The binder, an antibody Fv, covers a surface where helices meet a loop and a strand edge, with hydrophobic side chains lying among charged ones. The target is an AsnC/Lrp ligand binding domain-containing transcription regulator from Candidatus Heimdallarchaeota archaeon LC_3.

Target sequence: MAIIFVLIKCQTGFEKVVKSSIEKMARLVDRIDIVTGEYDLIVQLRAETSGELQRMVLGKLRNIPNIIQTVSLTVIET

Starting design: VH: QVQLVQSGAEVKKPGSSVKVSCKASGGNFDDYEYSWVRQAPGQGLEYLGWIFLFFDLTKYNEKFKGRVTITADKSTSTAYMELSSLRSEDTAVYYCARTDDSSSGSPKDAAYWGQGTMVTVSS VL: DVVMTQSPLSLPVTLGQPASISCRSSQSLRIVNDLIQLYWFQQRPGQSPRRLIYKVSYRDSGVPDRFSGSGSGTDFTLKISRVEAEDVGVYYCMQSDYDTQTFGQGTKLEIK

Structure prediction before any mutation:
């Protein structure tokens, strides 16, 4: 299993809507939180391989409405 | 209303294939996970695999990997399960099931079930 | 693979009495947003399975409050406070993971 964290900046006021959209990915989402600071959400994703996770972020996650920016942090060691 | 309507019963010879359909209504077809589960007569429930259309991702029970293929047609809101190289042990009712929308911050597995499709493999 | 073990496999109960079904996992179950991915299903004779309880203890809409779920770690329980005639059927626990779902063997509830 591979793990990444994704930092998400979204349009102001859409944090709960964005959270709900990501939670539809339930099988791949370990945890999602609305946070303060430069970013608005943090997501922990898990899948069989890092390549699978990266394709999901680039191909699908970024296209969720009201997301402005994503930054992926690949876990090297747990 | 969410409904999962499956194709009709089938009788198959050993060595052939079967393709069961599961037509979904209610909600956006692409937003959900669809699982396939079977039940041999008088036996328990056995998972076959699932498809998540949002990511074009499929996963299979390793027991059936190589014989089972799960697909979907978005234009008809229909999921499919095909089982090849049929054996008498594959005689079972085959169910599709779908997740529901999040109500407490995450989707919940197997909220809605189809009516089942009896597949009989007779030698 | 995670193995889900139910006890008892056969449960005759007098109408109006409580019933309790145990489900034990061979290992810790997946957690999503702090919620253990453990589910309970009811299958009445001749019907498709119906989800009763999701994520250990949450009742589905339309499920009577005489059904309750609890547990932690590897040990989980479904309780029926007062069994009614309509409760006859087979009950399954299920865990959900990244690649698979695993059901317990089933517990057949019968009215004595």
């Amino acid at each position: 299993m591979a793990i990444i964290f994704v930092l998400i900046k979204c349009q102001t006021g859409f944090e709960k809507v964005v959270k709900s959209s990501i939670e539809k990915m339930a099988r791949l989402v370990d945890r999602i939180d609305i946070v303060t600071g430069e970013y608005d959400l943090i997501v922990q994703l898990r899948a069989e391989t890092s390549g699978e996770l990266q394709r999901m972020v680039l191909g699908k996650l970024r296209n969720i409405p009201n997301i402005i920016q994503t930054v992926s942090l690949t876990v090297i060691e747990t | 209303q969410v409904q999962l309507v499956q194709s009709g019963a089938e009788v198959k010879k050993p060595g052939s294939s079967v393709k069961v359909s599961c037509k979904a209504s209610g909600g956006n077809f692409d937003d959900y996970e669809y699982s396939w589960v079977r039940q041999a007569p008088g036996q328990g429930l056995e998972y076959l695999g699932w498809i998540f259309l949002f990511f074009d991702l499929t996963k299979y029970n390793e027991k059936f990997k190589g014989r089972v293929t799960i697909t979907a047609d978005k234009s008809t809101s229909t999921a499919y399960m095909e089982l090849s190289s049929l054996r008498s042990e594959d005689t079972a009712v085959y169910y599709c099931a779908r997740t529901d929308d999040s109500s407490s911050g995450s989707p919940k597995d197997a909220a809605y079930w189809g009516q089942g499709t009896m597949v009989t493999v007779s030698s | 693979d995670v193995v889900m073990t139910q006890s008892p496999l056969s449960l005759p109960v007098t109408l109006g009495q409580p019933a309790s079904i145990s489900c034990r996992s061979s290992q810790s179950l997946r957690i999503v947003n702090d919620l253990i991915q453990l589910y309970w299903f009811q299958q009445r004779p001749g019907q498709s399975p119906r989800r009763l309880i999701y994520k250990v203890s949450y009742r589905d809409s339309g499920v009577p409050d005489r059904f309750s779920g609890s547990g932690s770690g590897t040990d989980f329980t479904l309780k029926i406070s007062r069994v009614e005639a309509e409760d006859v059927g087979v009950y399954y626990c299920m865990q959900s993971d990244y690649d698979t779902q695993t059901f317990g063997q089933g517990t057949k509830l019968e009215i004595k």

All structures here are modeled, and every verdict on binding is a prediction drawn from them, not a measurement. Binder positions carry H: or L: for the heavy or light chain, target residues have no prefix, and numbering is sequential along each chain. The starting design is the first lead.

## Mutant 1: H:106 and L:97

Swapping S to R at position H:106 and D to T at position L:97 gives a large predicted loss. In the current lead, H:S106 grazes E23 and the L:D97 backbone hydrogen-bonds to R27. The mutant cannot be placed reliably, so neither swap can be singled out.

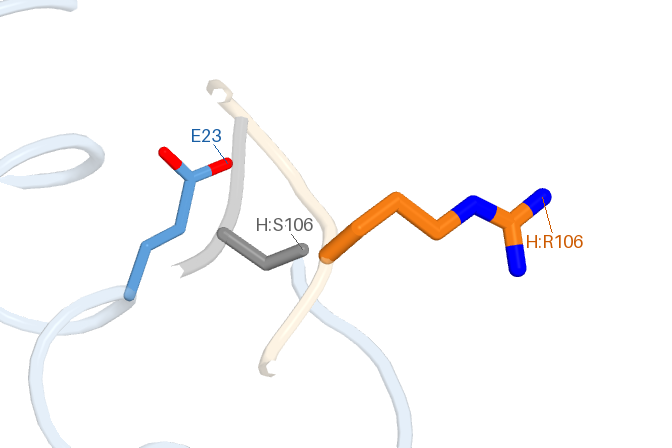
S to R at position H:106 near E23, with the old side chain gray, the new one orange and the target blue. Only one of the repeated predictions is pictured each time, with dashes for its possible hydrogen bonds; the description keeps to bonds found in a majority of the models.

## Mutant 2: H:35

With S to T at position H:35, predicted affinity is about the same. The added methyl brings this CDR-H1 residue just within reach of R27, while H:D56 loses its salt bridge to K60. The current lead stays.

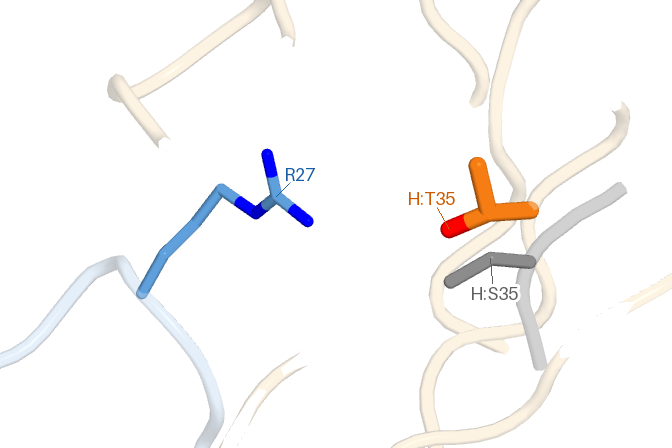
S to T at position H:35, beside R27.

## Mutant 3: L:101

Q to L at position L:101 leaves predicted affinity essentially level. Leucine rests against R27, which glutamine only skims, and H:F52 reaches L28. However, L:S96 loses its hydrogen bond to R27, perhaps offsetting the added packing. The swap is not kept.

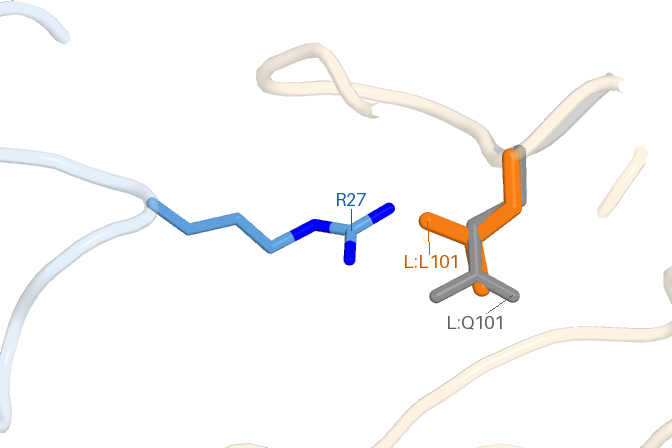
Q to L at position L:101, beside R27.

## Mutant 4: H:33, H:50 and L:99

This mutant combines E to I at position H:33, W to Q at position H:50 and D to R at position L:99. Predicted affinity is lower. In the current lead, H:E33 forms a salt bridge with R27 and H:W50 lies against it. Removing both may outweigh any relief of repulsion between L:D99 and E48, though the mutant's placement is too uncertain to tell.

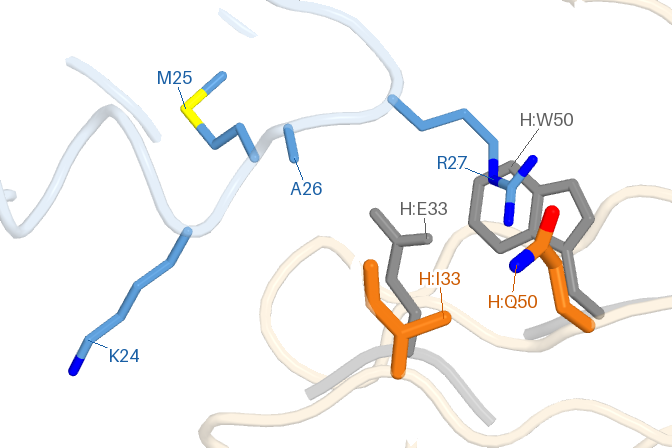
E to I at position H:33 and W to Q at position H:50 near K24 through R27, with the mutant overlaid on the earlier pose.

## Mutant 5: H:52

F to N at position H:52 brings a predicted gain, and this mutant becomes the current lead. Phenylalanine leans on K24 and M25, whereas asparagine hydrogen-bonds to the K24 backbone. A small amide plausibly suits the exposed backbone near this helix end.

The neighbors adjust too. H:F54 and H:F55 settle against K24, and the H:F55 backbone bonds to K60. Packing is lost between H:F54 and K60, H:F55 and M56, and H:P107 and K24.

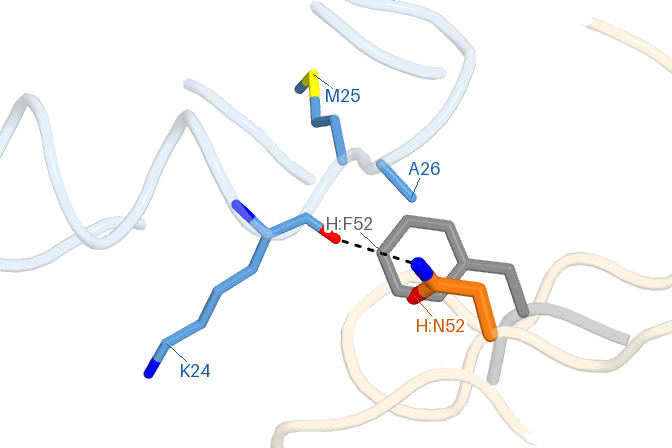
F to N at position H:52, with K24, M25 and A26.

## Mutant 6: H:106 and L:98

Pairing S to W at position H:106 with Y to K at position L:98 lowers predicted affinity. Tryptophan adds packing against E23, V29 and I32. Lysine still meets M1 and R46, but lacks tyrosine's R27 contact and its hydrogen bonds to D30 and R46. Those losses, plus a positive charge beside R46, may outweigh the new packing, although the swaps are not tested separately.

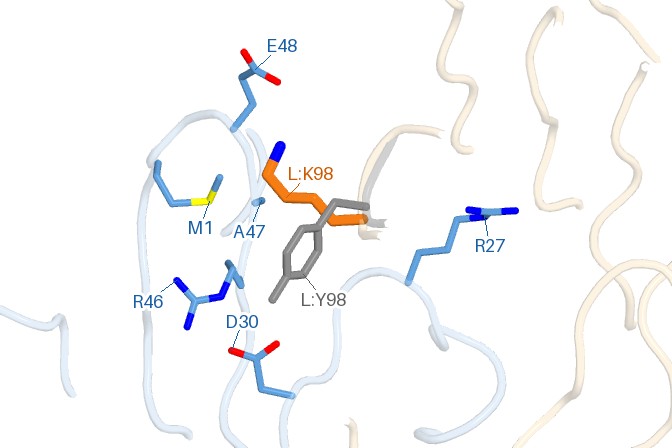
Y to K at position L:98, with M1, R27, D30 and R46.

## Mutant 7: L:30

R to G at position L:30 produces a predicted loss. Arginine lies along R27, hydrogen-bonds to the R27 and V29 backbones and pairs with D30. Glycine holds no lasting contact, which probably explains the drop. The H:F55 backbone bond to K60 also disappears.

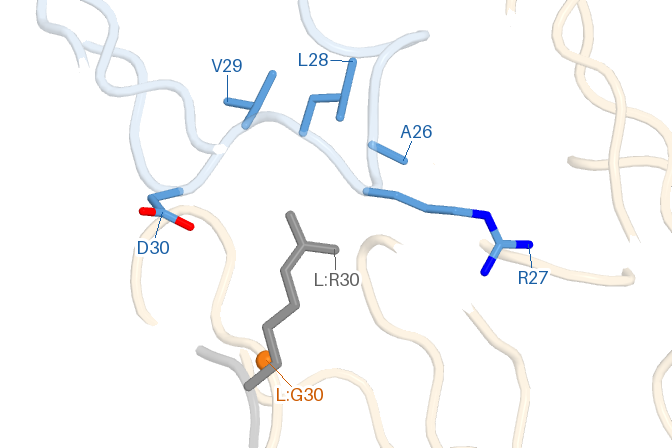
R to G at position L:30, facing A26 through D30.

## Mutant 8: H:52, H:105 and L:97

For N to I at position H:52, G to R at position H:105 and D to E at position L:97 together, predicted affinity is lower. Isoleucine trades the K24 backbone bond for contact with M25. H:R105 finds no stable partner, and L:E97 preserves the backbone bond to R27. This fits a preference for asparagine over hydrophobic residues at H:52, without isolating it.

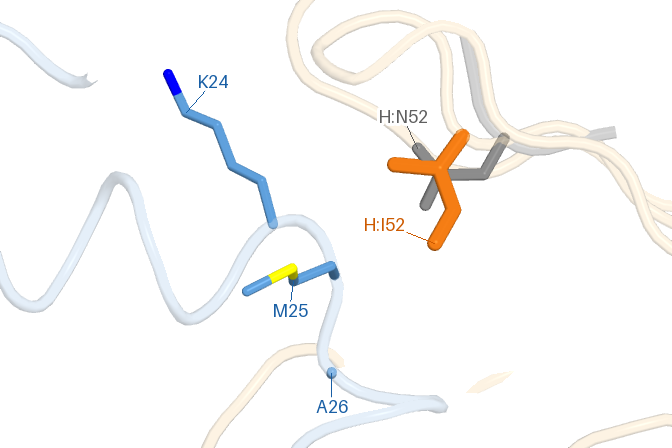
N to I at position H:52, with K24, M25 and A26.

## Mutant 9: H:33 and H:54

E to Y at position H:33 and F to Y at position H:54 make predicted affinity far lower. In the current lead, H:E33 pairs with R27 and H:F54 rests on K24. No dependable model of the mutant complex emerges, so the missing negative charge is only a suspected cause.

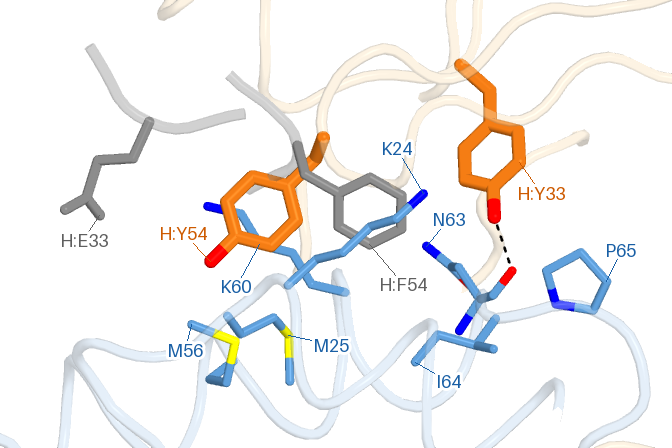
F to Y at position H:54 and E to Y at position H:33, with K24, M25, K60 and I64.

## Mutant 10: H:55 and H:101

F to I at position H:55 with D to H at position H:101 yields a large predicted gain, and both enter the current lead. Isoleucine keeps packing against M25 and K60 and adds L28, giving up K24 and the backbone bond to K60. Histidine meets K24, where aspartate has no consistent partner, and H:F54 picks up M25. A better fit to the hydrophobic M25 and L28 patch and the new CDR-H3 contact may both contribute.

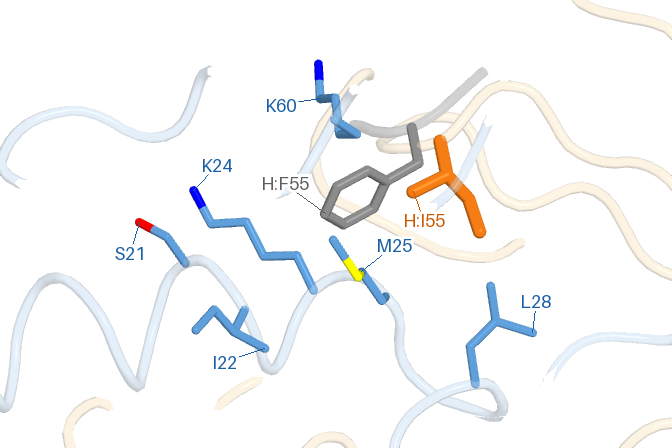
F to I at position H:55, with K24, M25, L28 and K60.

## Mutant 11: H:54, L:31 and L:101

The swaps are F to Y at position H:54, I to E at position L:31 and Q to D at position L:101. Predicted affinity is higher, and all three join the current lead. L:D101 forms a salt bridge with R27, supplying a charge that leucine in mutant 3 lacks. H:Y54 exchanges I64 for S21, while L:E31, like isoleucine, only brushes D30.

Elsewhere, the H:S103 backbone bonds to E23, L:N33 bonds to D33 and L:Y98 settles against D30, though L:R30 loses its salt bridge. The credit cannot be divided, but tyrosine's acceptance here points toward H:33 as the trouble in mutant 9.

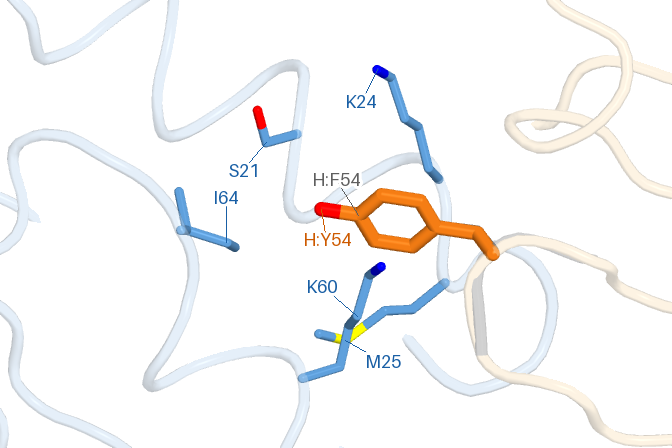
F to Y at position H:54, with S21, K24, M25, K60 and I64.

## Mutant 12: L:31

After E to Y at position L:31, predicted affinity falls. Either residue makes only glancing contact with D30, so local contacts do not explain it. The effect may be indirect, since H:S103 loses its backbone bond and packing with E23, and H:H101 leaves A26.

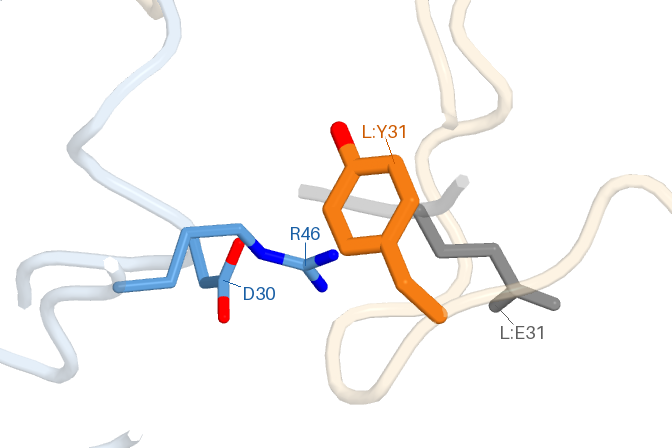
E to Y at position L:31 near D30 and R46, with the old binder overlaid on the new pose.

## Mutant 13: H:50, H:55 and L:33

W to Y at position H:50, I to Y at position H:55 and N to W at position L:33 cause a large predicted loss. In the current lead, H:W50 supports R27, H:I55 covers M25 and L28, and L:N33 hydrogen-bonds along the strand at D30, I32 and D33. Bulky rings may fit the latter two sites poorly, but there is no trustworthy mutant structure to check.

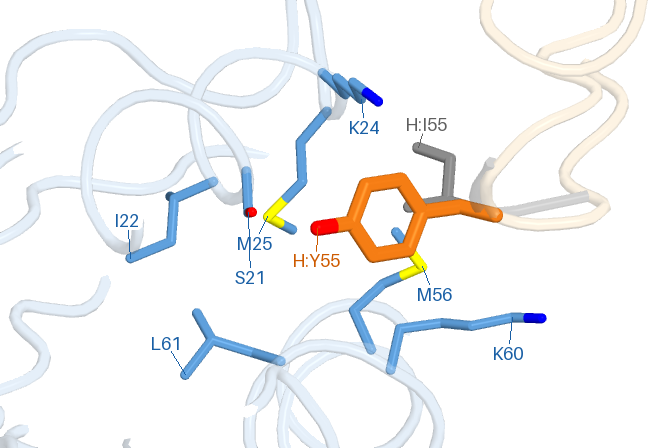
I to Y at position H:55, with K24, M25, M56 and K60.

## Mutant 14: H:33 and H:54

With E to D at position H:33 and Y to W at position H:54, predicted affinity is lower. Aspartate keeps the charge but is a methylene shorter, and the R27 salt bridge disappears. Tryptophan retains most of tyrosine's contacts, exchanging S21 for I64. Insufficient reach at H:33 seems the likelier cause.

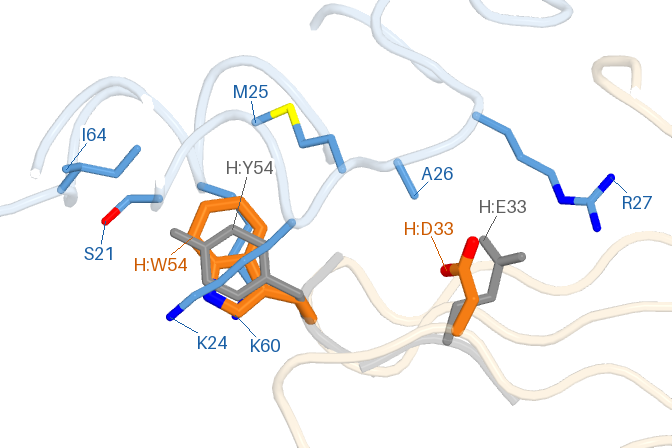
Y to W at position H:54 and E to D at position H:33, with S21, R27, K60 and I64.

## Mutant 15: L:35

L to V at position L:35 results in a predicted loss. Neither residue steadily touches the target, so branching near the backbone may act by reshaping CDR-L1. L:R30 stops packing against R27 and regains its D30 salt bridge, but approaches the like-charged R46. H:S103 loses its packing and backbone bond with E23, while H:H101 reaches R27.

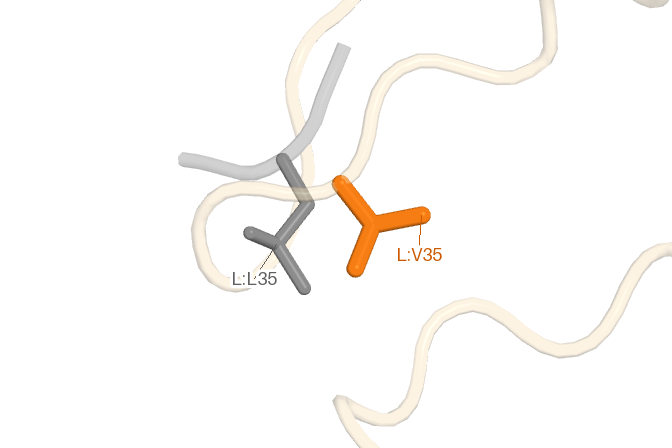
L to V at position L:35, with no target residue near enough to draw.

## Mutant 16: L:34 and L:96

D to S at position L:34 plus S to D at position L:96 leaves predicted affinity roughly unchanged. The R31 salt bridge becomes a hydrogen bond, and L:D96 scarcely reaches R27, to which serine bonds. L:R30 also loses its hold on R27 and V29. The contacts do not explain why these losses are tolerated, and neither swap is kept.

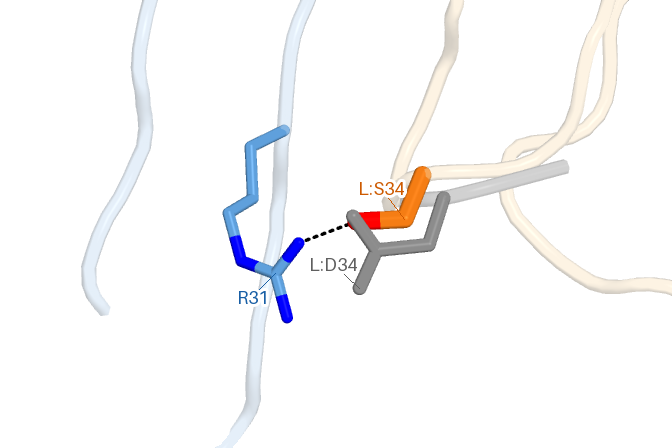
D to S at position L:34, beside R31.

## The final lead and the target's preferences

Mutant 11 ranks best overall, with far higher predicted affinity than the start. It carries H:N52, H:Y54, H:I55, H:H101, L:E31 and L:D101.

Final design: VH: QVQLVQSGAEVKKPGSSVKVSCKASGGNFDDYEYSWVRQAPGQGLEYLGWINLYIDLTKYNEKFKGRVTITADKSTSTAYMELSSLRSEDTAVYYCARTDHSSSGSPKDAAYWGQGTMVTVSS VL: DVVMTQSPLSLPVTLGQPASISCRSSQSLREVNDLIQLYWFQQRPGQSPRRLIYKVSYRDSGVPDRFSGSGSGTDFTLKISRVEAEDVGVYYCMQSDYDTDTFGQGTKLEIK

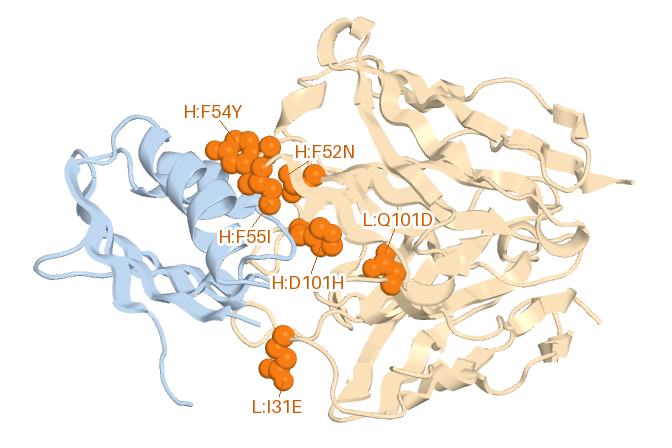
The final complex, with the target pale blue, the binder pale orange and side chains that differ from the start as orange spheres.

The predictions favor a binder that surrounds R27 with acids able to reach it, H:E33 and L:D101, alongside the aromatic H:W50. At the neighboring helix end, they favor a small hydrogen-bonding residue at H:52. The best combinations also place tyrosine at H:54, a branched aliphatic side chain at H:55 over M25 and L28, and histidine at H:101.

Along the loop and strand, the models favor polar partners: a long arginine at L:30, a compact asparagine at L:33 and a tyrosine at L:98 that bonds to D30 and R46. They disfavor glycine at L:30, as well as combinations that shorten or neutralize H:E33, put lysine beside R46 or enlarge H:S106. Even positions with little target contact deserve care, since predicted affinity is higher with glutamate than tyrosine at L:31, and with leucine than valine at L:35.